# Mutating a minibinder against photosystem reaction center subunit H

The starting design is an 82-residue minibinder modelled against photosystem reaction center subunit H from Clostridium, of which the sequence here may be one domain.

Target sequence: MYKSSDFIYMDVVNIEGETLGYINDILINFHKKQILGFSVTPYKLLRKNFNVLKEDIIYHNKNMVVKSINKGKYLKFSDIKKIYVINKNSEVIGIVKDIIFEEKEFKLKGIVVAKNISSLLKERNIFIAKEMILGEKNMFYIGENKKFQLVCVPSTKKNIKKFSSI

Starting design: GSTMEYDEKANTVEYENHIKFEGEWYHAIIDYDVDRGMHWVFLYDMSEDGKLIPKKKLKKLAKKAAKIFEKEYVDFVEEYNQ

A model of the two together, with the target as the first chain:
Amino acid sequence: MYKSSDFIYMDVVNIEGETLGYINDILINFHKKQILGFSVTPYKLLRKNFNVLKEDIIYHNKNMVVKSINKGKYLKFSDIKKIYVINKNSEVIGIVKDIIFEEKEFKLKGIVVAKNISSLLKERNIFIAKEMILGEKNMFYIGENKKFQLVCVPSTKKNIKKFSSI
Amino acid sequence: GSTMEYDEKANTVEYENHIKFEGEWYHAIIDYDVDRGMHWVFLYDMSEDGKLIPKKKLKKLAKKAAKIFEKEYVDFVEEYNQ
Repeated sequence: MYKSSDFIYMDVVNIEGETLGYINDILINFHKKQILGFSVTPYKLLRKNFNVLKEDIIYHNKNMVVKSINKGKYLKFSDIKKIYVINKNSEVIGIVKDIIFEEKEFKLKGIVVAKNISSLLKERNIFIAKEMILGEKNMFYIGENKKFQLVCVPSTKKNIKKFSSI
Repeated sequence: GSTMEYDEKANTVEYENHIKFEGEWYHAIIDYDVDRGMHWVFLYDMSEDGKLIPKKKLKKLAKKAAKIFEKEYVDFVEEYNQ
């Protein structure tokens, strides 16, 4: 599982080894619960920001290596960060602090919501992304007000059976 | 009951269940990465609205949820592969 800090400020390098810029934002299709890619601030002066779509990422670790760039316009994480989250009873339950997305297809899994400044001190208030609807000015939570915590556990290992086609 | 859904493109399994641990009920959602053998476990304490599960208990609870999932996963994969 990734969060925004796993990518923000990561250098972007082309296949020729030229460092193009650094990631400044995350591109989202919120309706489809998909991360589309990243917005990049170029290192070259007087150049406009550009994007890298996930299908154009060859690999990433310390740096991200890409085969192509994109000039499209997309919803950004910065556009939804700090907007209010409102439940079915029209009550404000917090603000959007972060997103949680999975590593394989960059599916959006969770939204981190903070109620106030004191909730910044540790605890992750994760809401399931499928239960969130993005409105024009705020986000609507249609679920049962469940605040999840997230932890990773490796397989108990046994010969984990794999899916096969037909 | 539990639910289990396979995403063929991602090679991931999403699982949802309610589990009992030390006399309390927990809602568990697992995102399982088949390739890496890793469970991402979302946990909610159903006995208290939004109550925080202590880190030590959280790890134990996630391990239990993963074990329950893995038993059901074996049957699910076998049925899929038939």

The binder's fourth strand, Gly37 to Tyr44, pairs backbone to backbone with the target between its Gln149 and Ser155. Binder Ile29, Trp40 and Phe42 cover a neighbouring hydrophobic surface, the binder's helix helps enclose target Phe163, and several salt bridges join the chains. Below, residues belong to the binder unless identified as the target's.

All structures and outcomes here come from computation, not from measurement.

## Step 1: His39Phe/Tyr73Lys

His39Phe/Tyr73Lys scores level with the starting design, which remains the baseline. Phe39 keeps the backbone pairing with target Val153, exchanging histidine's additional hydrogen bond for contact with target Pro154. Lys73 gives up tyrosine's contacts with target Ile160, Lys161 and Phe163. Either the changes offset each other or neither matters much here.

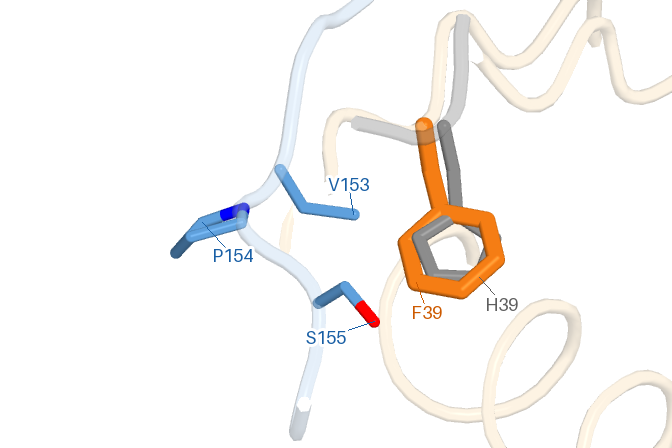
His39Phe beside target Val153, Pro154 and Ser155, with the old side chain gray, the new one orange and target residues blue. The close-ups each come from a single predicted structure, whose polar contacts are dashed; only those that persist from model to model count as bonds in the text.

## Step 2: Tyr32Phe/Gly50Asn

Tyr32Phe/Gly50Asn is predicted to improve binding. On the third strand, Phe32 still rests against target Ile160 without the hydroxyl. In a loop, Asn50 supplies a side chain to meet target Lys147, which glycine only grazed. Either mutation could be responsible, and both enter the baseline.

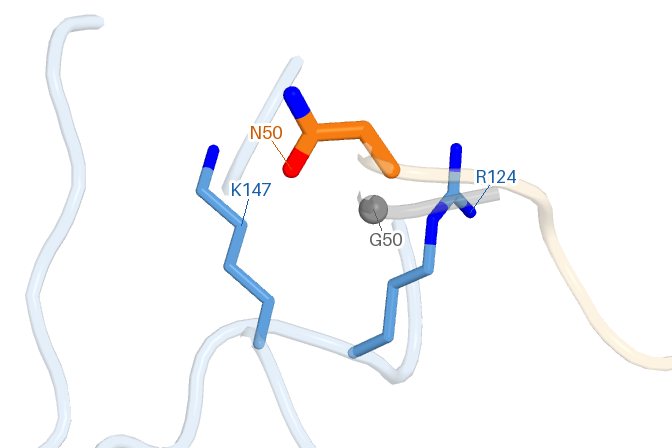
Gly50Asn with target Arg124 and Lys147.

## Step 3: Lys9Tyr/Glu70Gln

Lys9Tyr/Glu70Gln scores far below the baseline and is discarded. Loop residue Tyr9 still touches target Glu105 but cannot form lysine's salt bridge. On the helix, Gln70 loses glutamate's hydrogen bond to target Ser155. Both mutations remove a charge that had a polar partner, a plausible source of the drop.

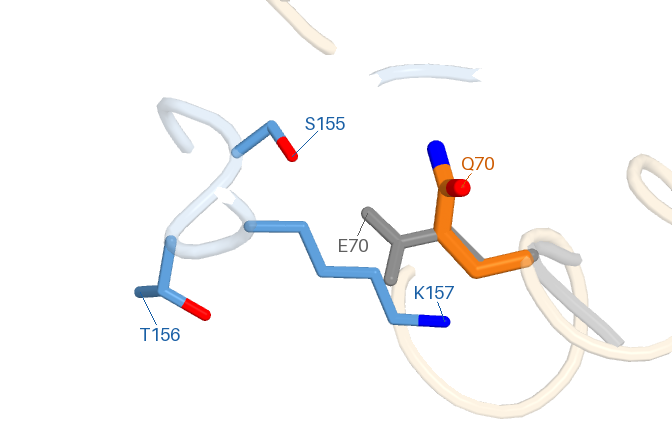
Glu70Gln with target Ser155, Thr156 and Lys157.

## Step 4: Asp33Gln/Ala62Arg

The predicted effect of Asp33Gln/Ala62Arg is negative, so the baseline stands. On the third strand, Gln33 trades a salt bridge with target Lys104 for a hydrogen bond to target Glu103. Arg62 reaches from the helix to target Val151, Cys152 and Val153, but these added contacts apparently do not make up for what is lost.

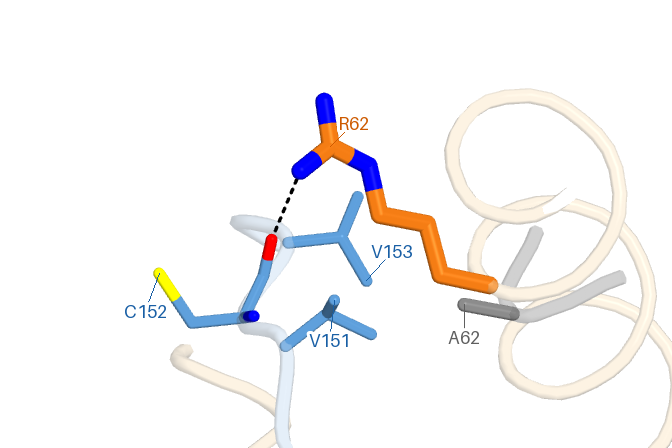
Ala62Arg with target Val151, Cys152 and Val153.

## Step 5: Asp7Trp/Ile53His

Asp7Trp/Ile53His is predicted to impair binding greatly and is not kept. On the first strand, Trp7 meets target Phe163 in place of aspartate's salt bridge to target Lys107. Tyr6 loses contact with that same ring, suggesting competition for it. Loop residue His53 retains the backbone hydrogen bond to target Gln149 but not isoleucine's packing.

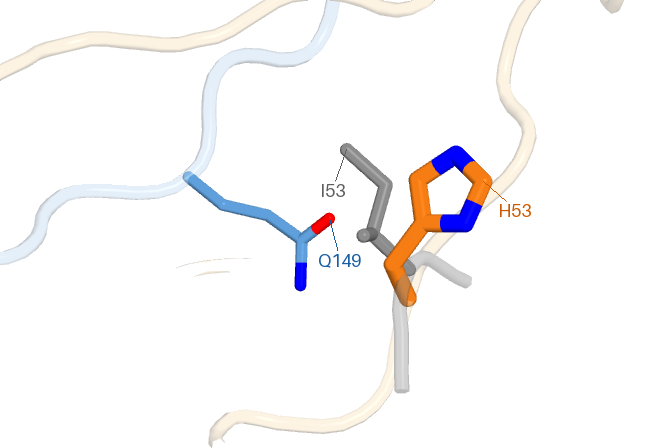
Ile53His with target Gln149.

## Step 6: Ala10Leu/Ile29His/Leu43Tyr/Glu70Asp

Ala10Leu/Ile29His/Leu43Tyr/Glu70Asp scores far below the baseline, which is retained. The mutant cannot be placed reliably on the target, so its contacts are unknown. Histidine may be too polar for Ile29's site against target Ile128 and Phe148, and Asp70 may be too short to reach target Ser155, but any of the four mutations could be responsible.

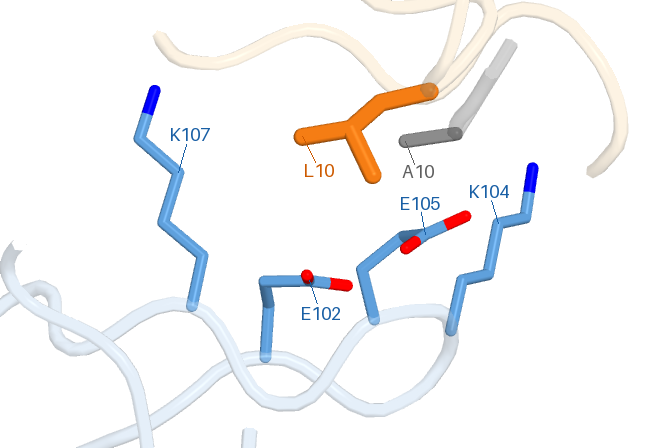
Ala10Leu with target Glu102, Lys104, Glu105 and Lys107.

## Step 7: Glu8Asp/His27Lys/Asp33Asn/Tyr73Trp

Glu8Asp/His27Lys/Asp33Asn/Tyr73Trp has a strongly negative predicted effect and is set aside. Loop position 8 hardly engages the target in either form. Lys27 loses histidine's hydrogen bond to target Lys146, Asn33 loses the salt bridge to target Lys104, and Trp73 loses the hydrogen bond to the backbone of target Lys161. These scattered polar losses may add up.

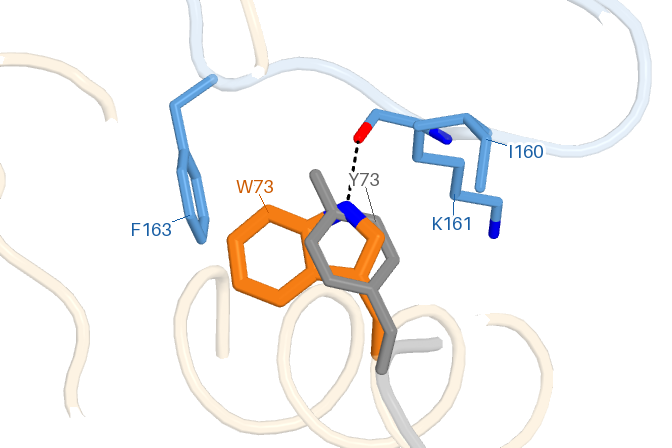
Tyr73Trp with target Ile160, Lys161 and Phe163.

## Step 8: Asp35Glu/Met38Gln/Trp40Thr/Leu52Tyr

With Asp35Glu/Met38Gln/Trp40Thr/Leu52Tyr, the design scores far below the baseline and is dropped. In the loops, Glu35 preserves the salt bridge to target Lys104, and Tyr52 settles against target Glu123 and Gln149. The fourth strand is the likelier problem: Gln38 only skims target Cys152 and Pro154, where methionine packed, and Thr40 offers target Met1, Leu150 and Cys152 much less nonpolar surface than tryptophan.

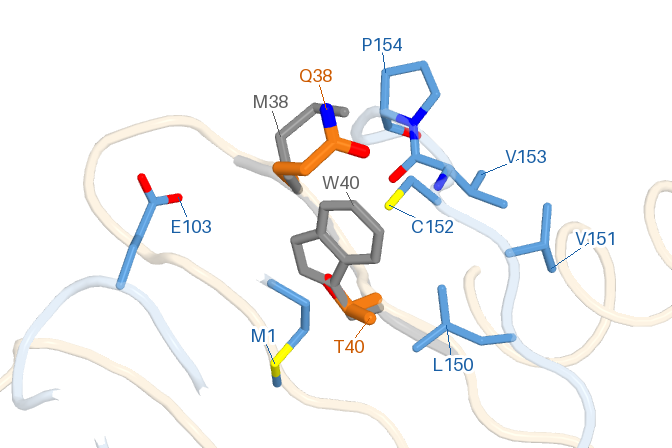
Trp40Thr/Met38Gln with target residues including Met1, Leu150, Cys152 and Pro154.

## Step 9: Val34Phe/Leu43Ile

Val34Phe/Leu43Ile is predicted to impair binding severely, and neither mutation is kept. Loop residue Val34 touched target Phe163 and made a backbone hydrogen bond to target Lys162. Phe34 instead lies along target Ile160 to Lys162, and Val13 also loses target Phe163, suggesting that the bulky ring disturbs this segment. Ile43 keeps the backbone pairing with target Gln149, though it may still contribute.

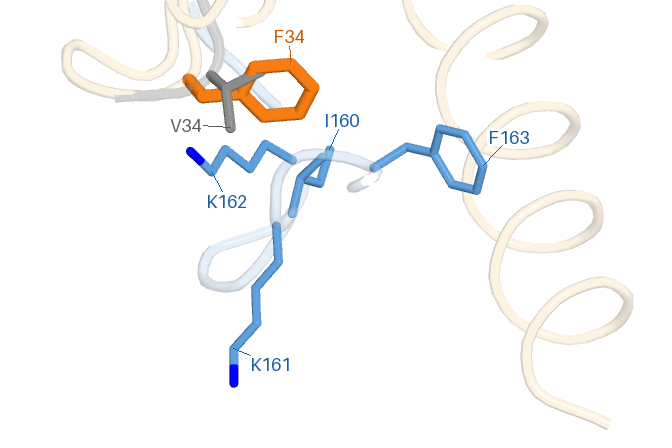
Val34Phe with target Ile160, Lys161, Lys162 and Phe163.

## Step 10: Tyr6Ile/Gly37Phe/His39Val/Tyr44Glu

The predicted effect of Tyr6Ile/Gly37Phe/His39Val/Tyr44Glu is large and negative, leaving the baseline unchanged. Ile6 still touches target Phe163, and Phe37 and Val39 maintain the strand pairing. Glu44 loses tyrosine's packing with target Lys146 and Lys147, while Lys9 loses its salt bridge to target Glu105. The contacts do not single out a cause.

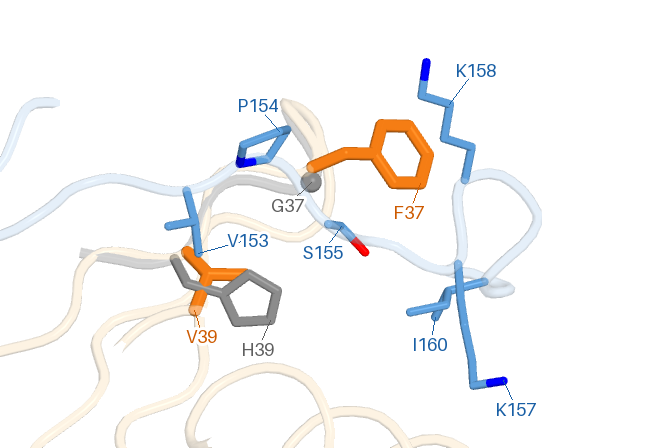
His39Val/Gly37Phe with target residues including Val153, Pro154 and Ser155.

## Step 11: Tyr73Thr/Glu78Asp

Tyr73Thr/Glu78Asp scores far below the baseline and is discarded. Both helix side chains become shorter: Thr73 reaches only target Phe163, losing target Ile160 and Lys161, and Asp78 loses the salt bridge to that lysine. Similar contacts vanished in step 1 without a net penalty, so their loss is an incomplete explanation.

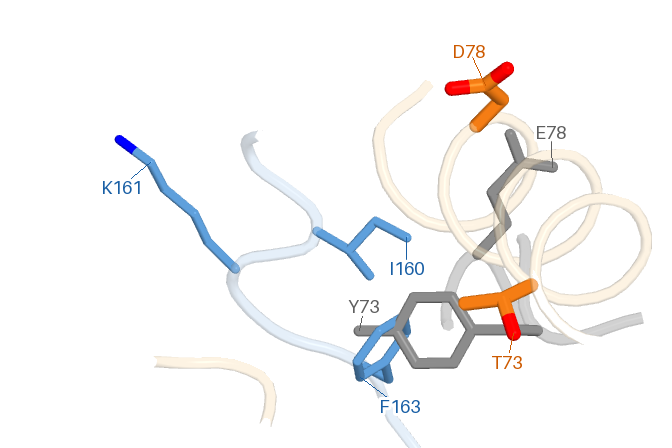
Tyr73Thr/Glu78Asp with target Ile160, Lys161 and Phe163.

## Step 12: Glu22Asp/Met38Lys/His39Ser/Tyr44Ala

Glu22Asp/Met38Lys/His39Ser/Tyr44Ala scores above the baseline and replaces it. Loop position 22 has no lasting target contact either way. The fourth strand sheds contacts, although Lys38 still touches target Cys152, Ser39 pairs with target Val153, and Ala44 touches target Phe148. Meanwhile, helix residues Ala62 and Ala66 gain packing with target Val151 and Val153, respectively. Smaller side chains may let the helix sit closer, but no single mutation can be credited.

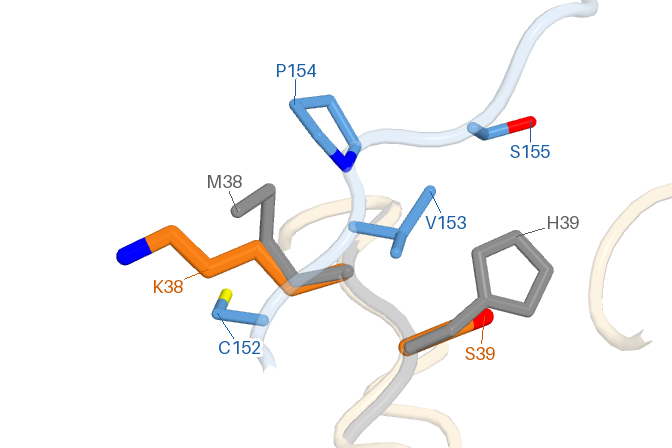
His39Ser/Met38Lys with target Cys152, Val153, Pro154 and Ser155.

## Step 13: Asp33Trp/Val74Glu

Asp33Trp/Val74Glu is predicted to impair binding and is not carried forward. On the helix, Glu74 gains a salt bridge to target Lys157. Trp33 lies against target Glu103 and Lys104 but loses aspartate's salt bridge to the latter. As in steps 4 and 7, removing this charge accompanies a decline, which suggests that it matters.

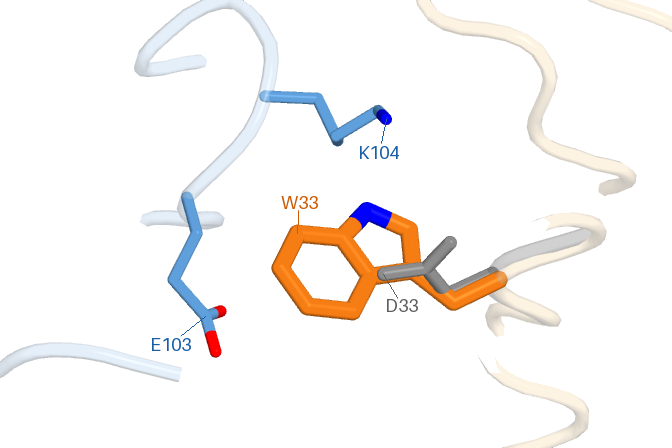
Asp33Trp with target Glu103 and Lys104.

## Step 14: Ser39Ile/Leu61Val

The predicted effect of Ser39Ile/Leu61Val is neutral, so the baseline stays. Ile39 keeps the backbone pairing and adds packing with target Val153 and Ser155, while helix position 61 remains without a stable target contact. Extra side-chain contact at position 39 seems to offer little.

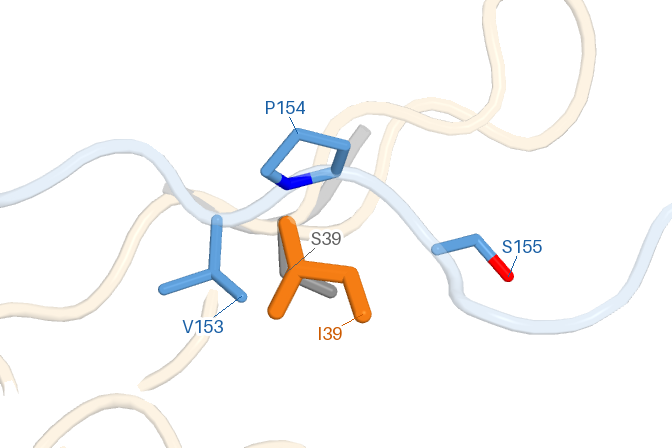
Ser39Ile with target Val153, Pro154 and Ser155.

## Step 15: Ile29Thr/Val77Met

Ile29Thr/Val77Met scores far below the baseline and is set aside. The smaller, more polar Thr29 loses target Ile128 and Phe148. On the helix, Met77 keeps target Phe163 but loses target Lys161, and the Lys9 salt bridge also disappears. A need for hydrophobic bulk at position 29 would fit both this result and step 6.

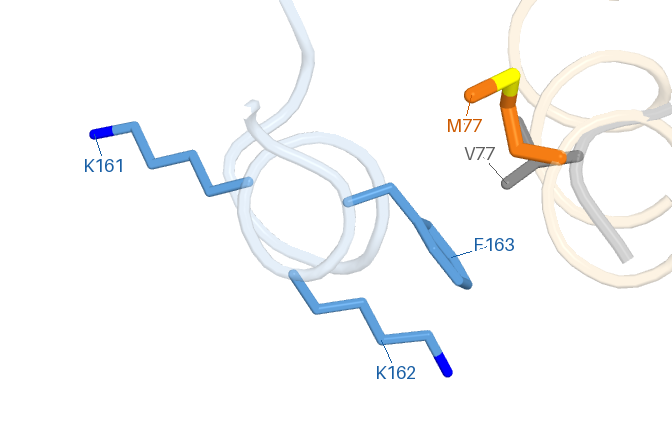
Val77Met with target Lys161, Lys162 and Phe163.

## The resulting design

The best design comes from step 12. It carries Glu22Asp/Tyr32Phe/Met38Lys/His39Ser/Tyr44Ala/Gly50Asn, scores far above the start and has a confidently predicted interface.

Final design: GSTMEYDEKANTVEYENHIKFDGEWYHAIIDFDVDRGKSWVFLADMSEDNKLIPKKKLKKLAKKAAKIFEKEYVDFVEEYNQ

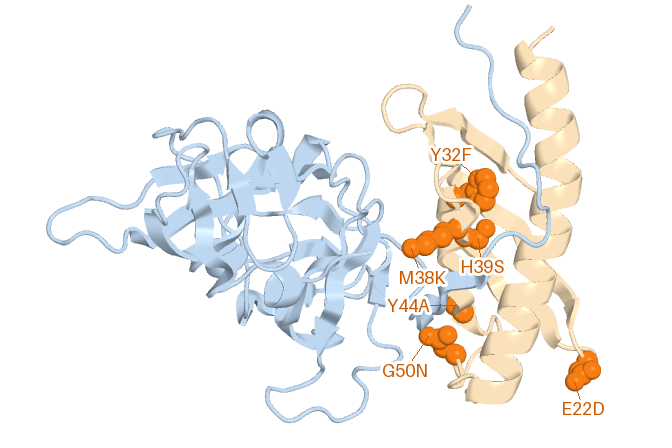
The final complex, with the target pale blue, the binder pale orange and side chains that differ from the start as orange spheres.

## What this target wants from a binder

The predictions favor a strand that pairs with target Gln149 to Ser155 through the backbone of binder positions 37, 39, 41 and 43. Beside it, they favor large hydrophobic side chains, Ile29, Trp40 and Phe42, covering the target surface around its Ile128, Phe148 and Leu150. Positions 39 and 44 can be small, and position 38 accepts lysine.

Around target Ile160 and Phe163, the favored arrangement combines aromatic rings at binder positions 6, 32, 73, 76 and 80 with compact valines at 13, 34 and 77. Complementary charges complete the interface: Asp7 with target Lys107, Lys9 with target Glu105, Glu14 and Asp31 with target Lys109, and Asp33 and Asp35 with target Lys104.

Because every step combines mutations, individual preferences remain inferences. The predictions argue against removing the charges at 7, 9, 33 or 70, placing polar residues at 29 or 40, adding bulk at 34, replacing Leu43, or shortening 73 and 78 together.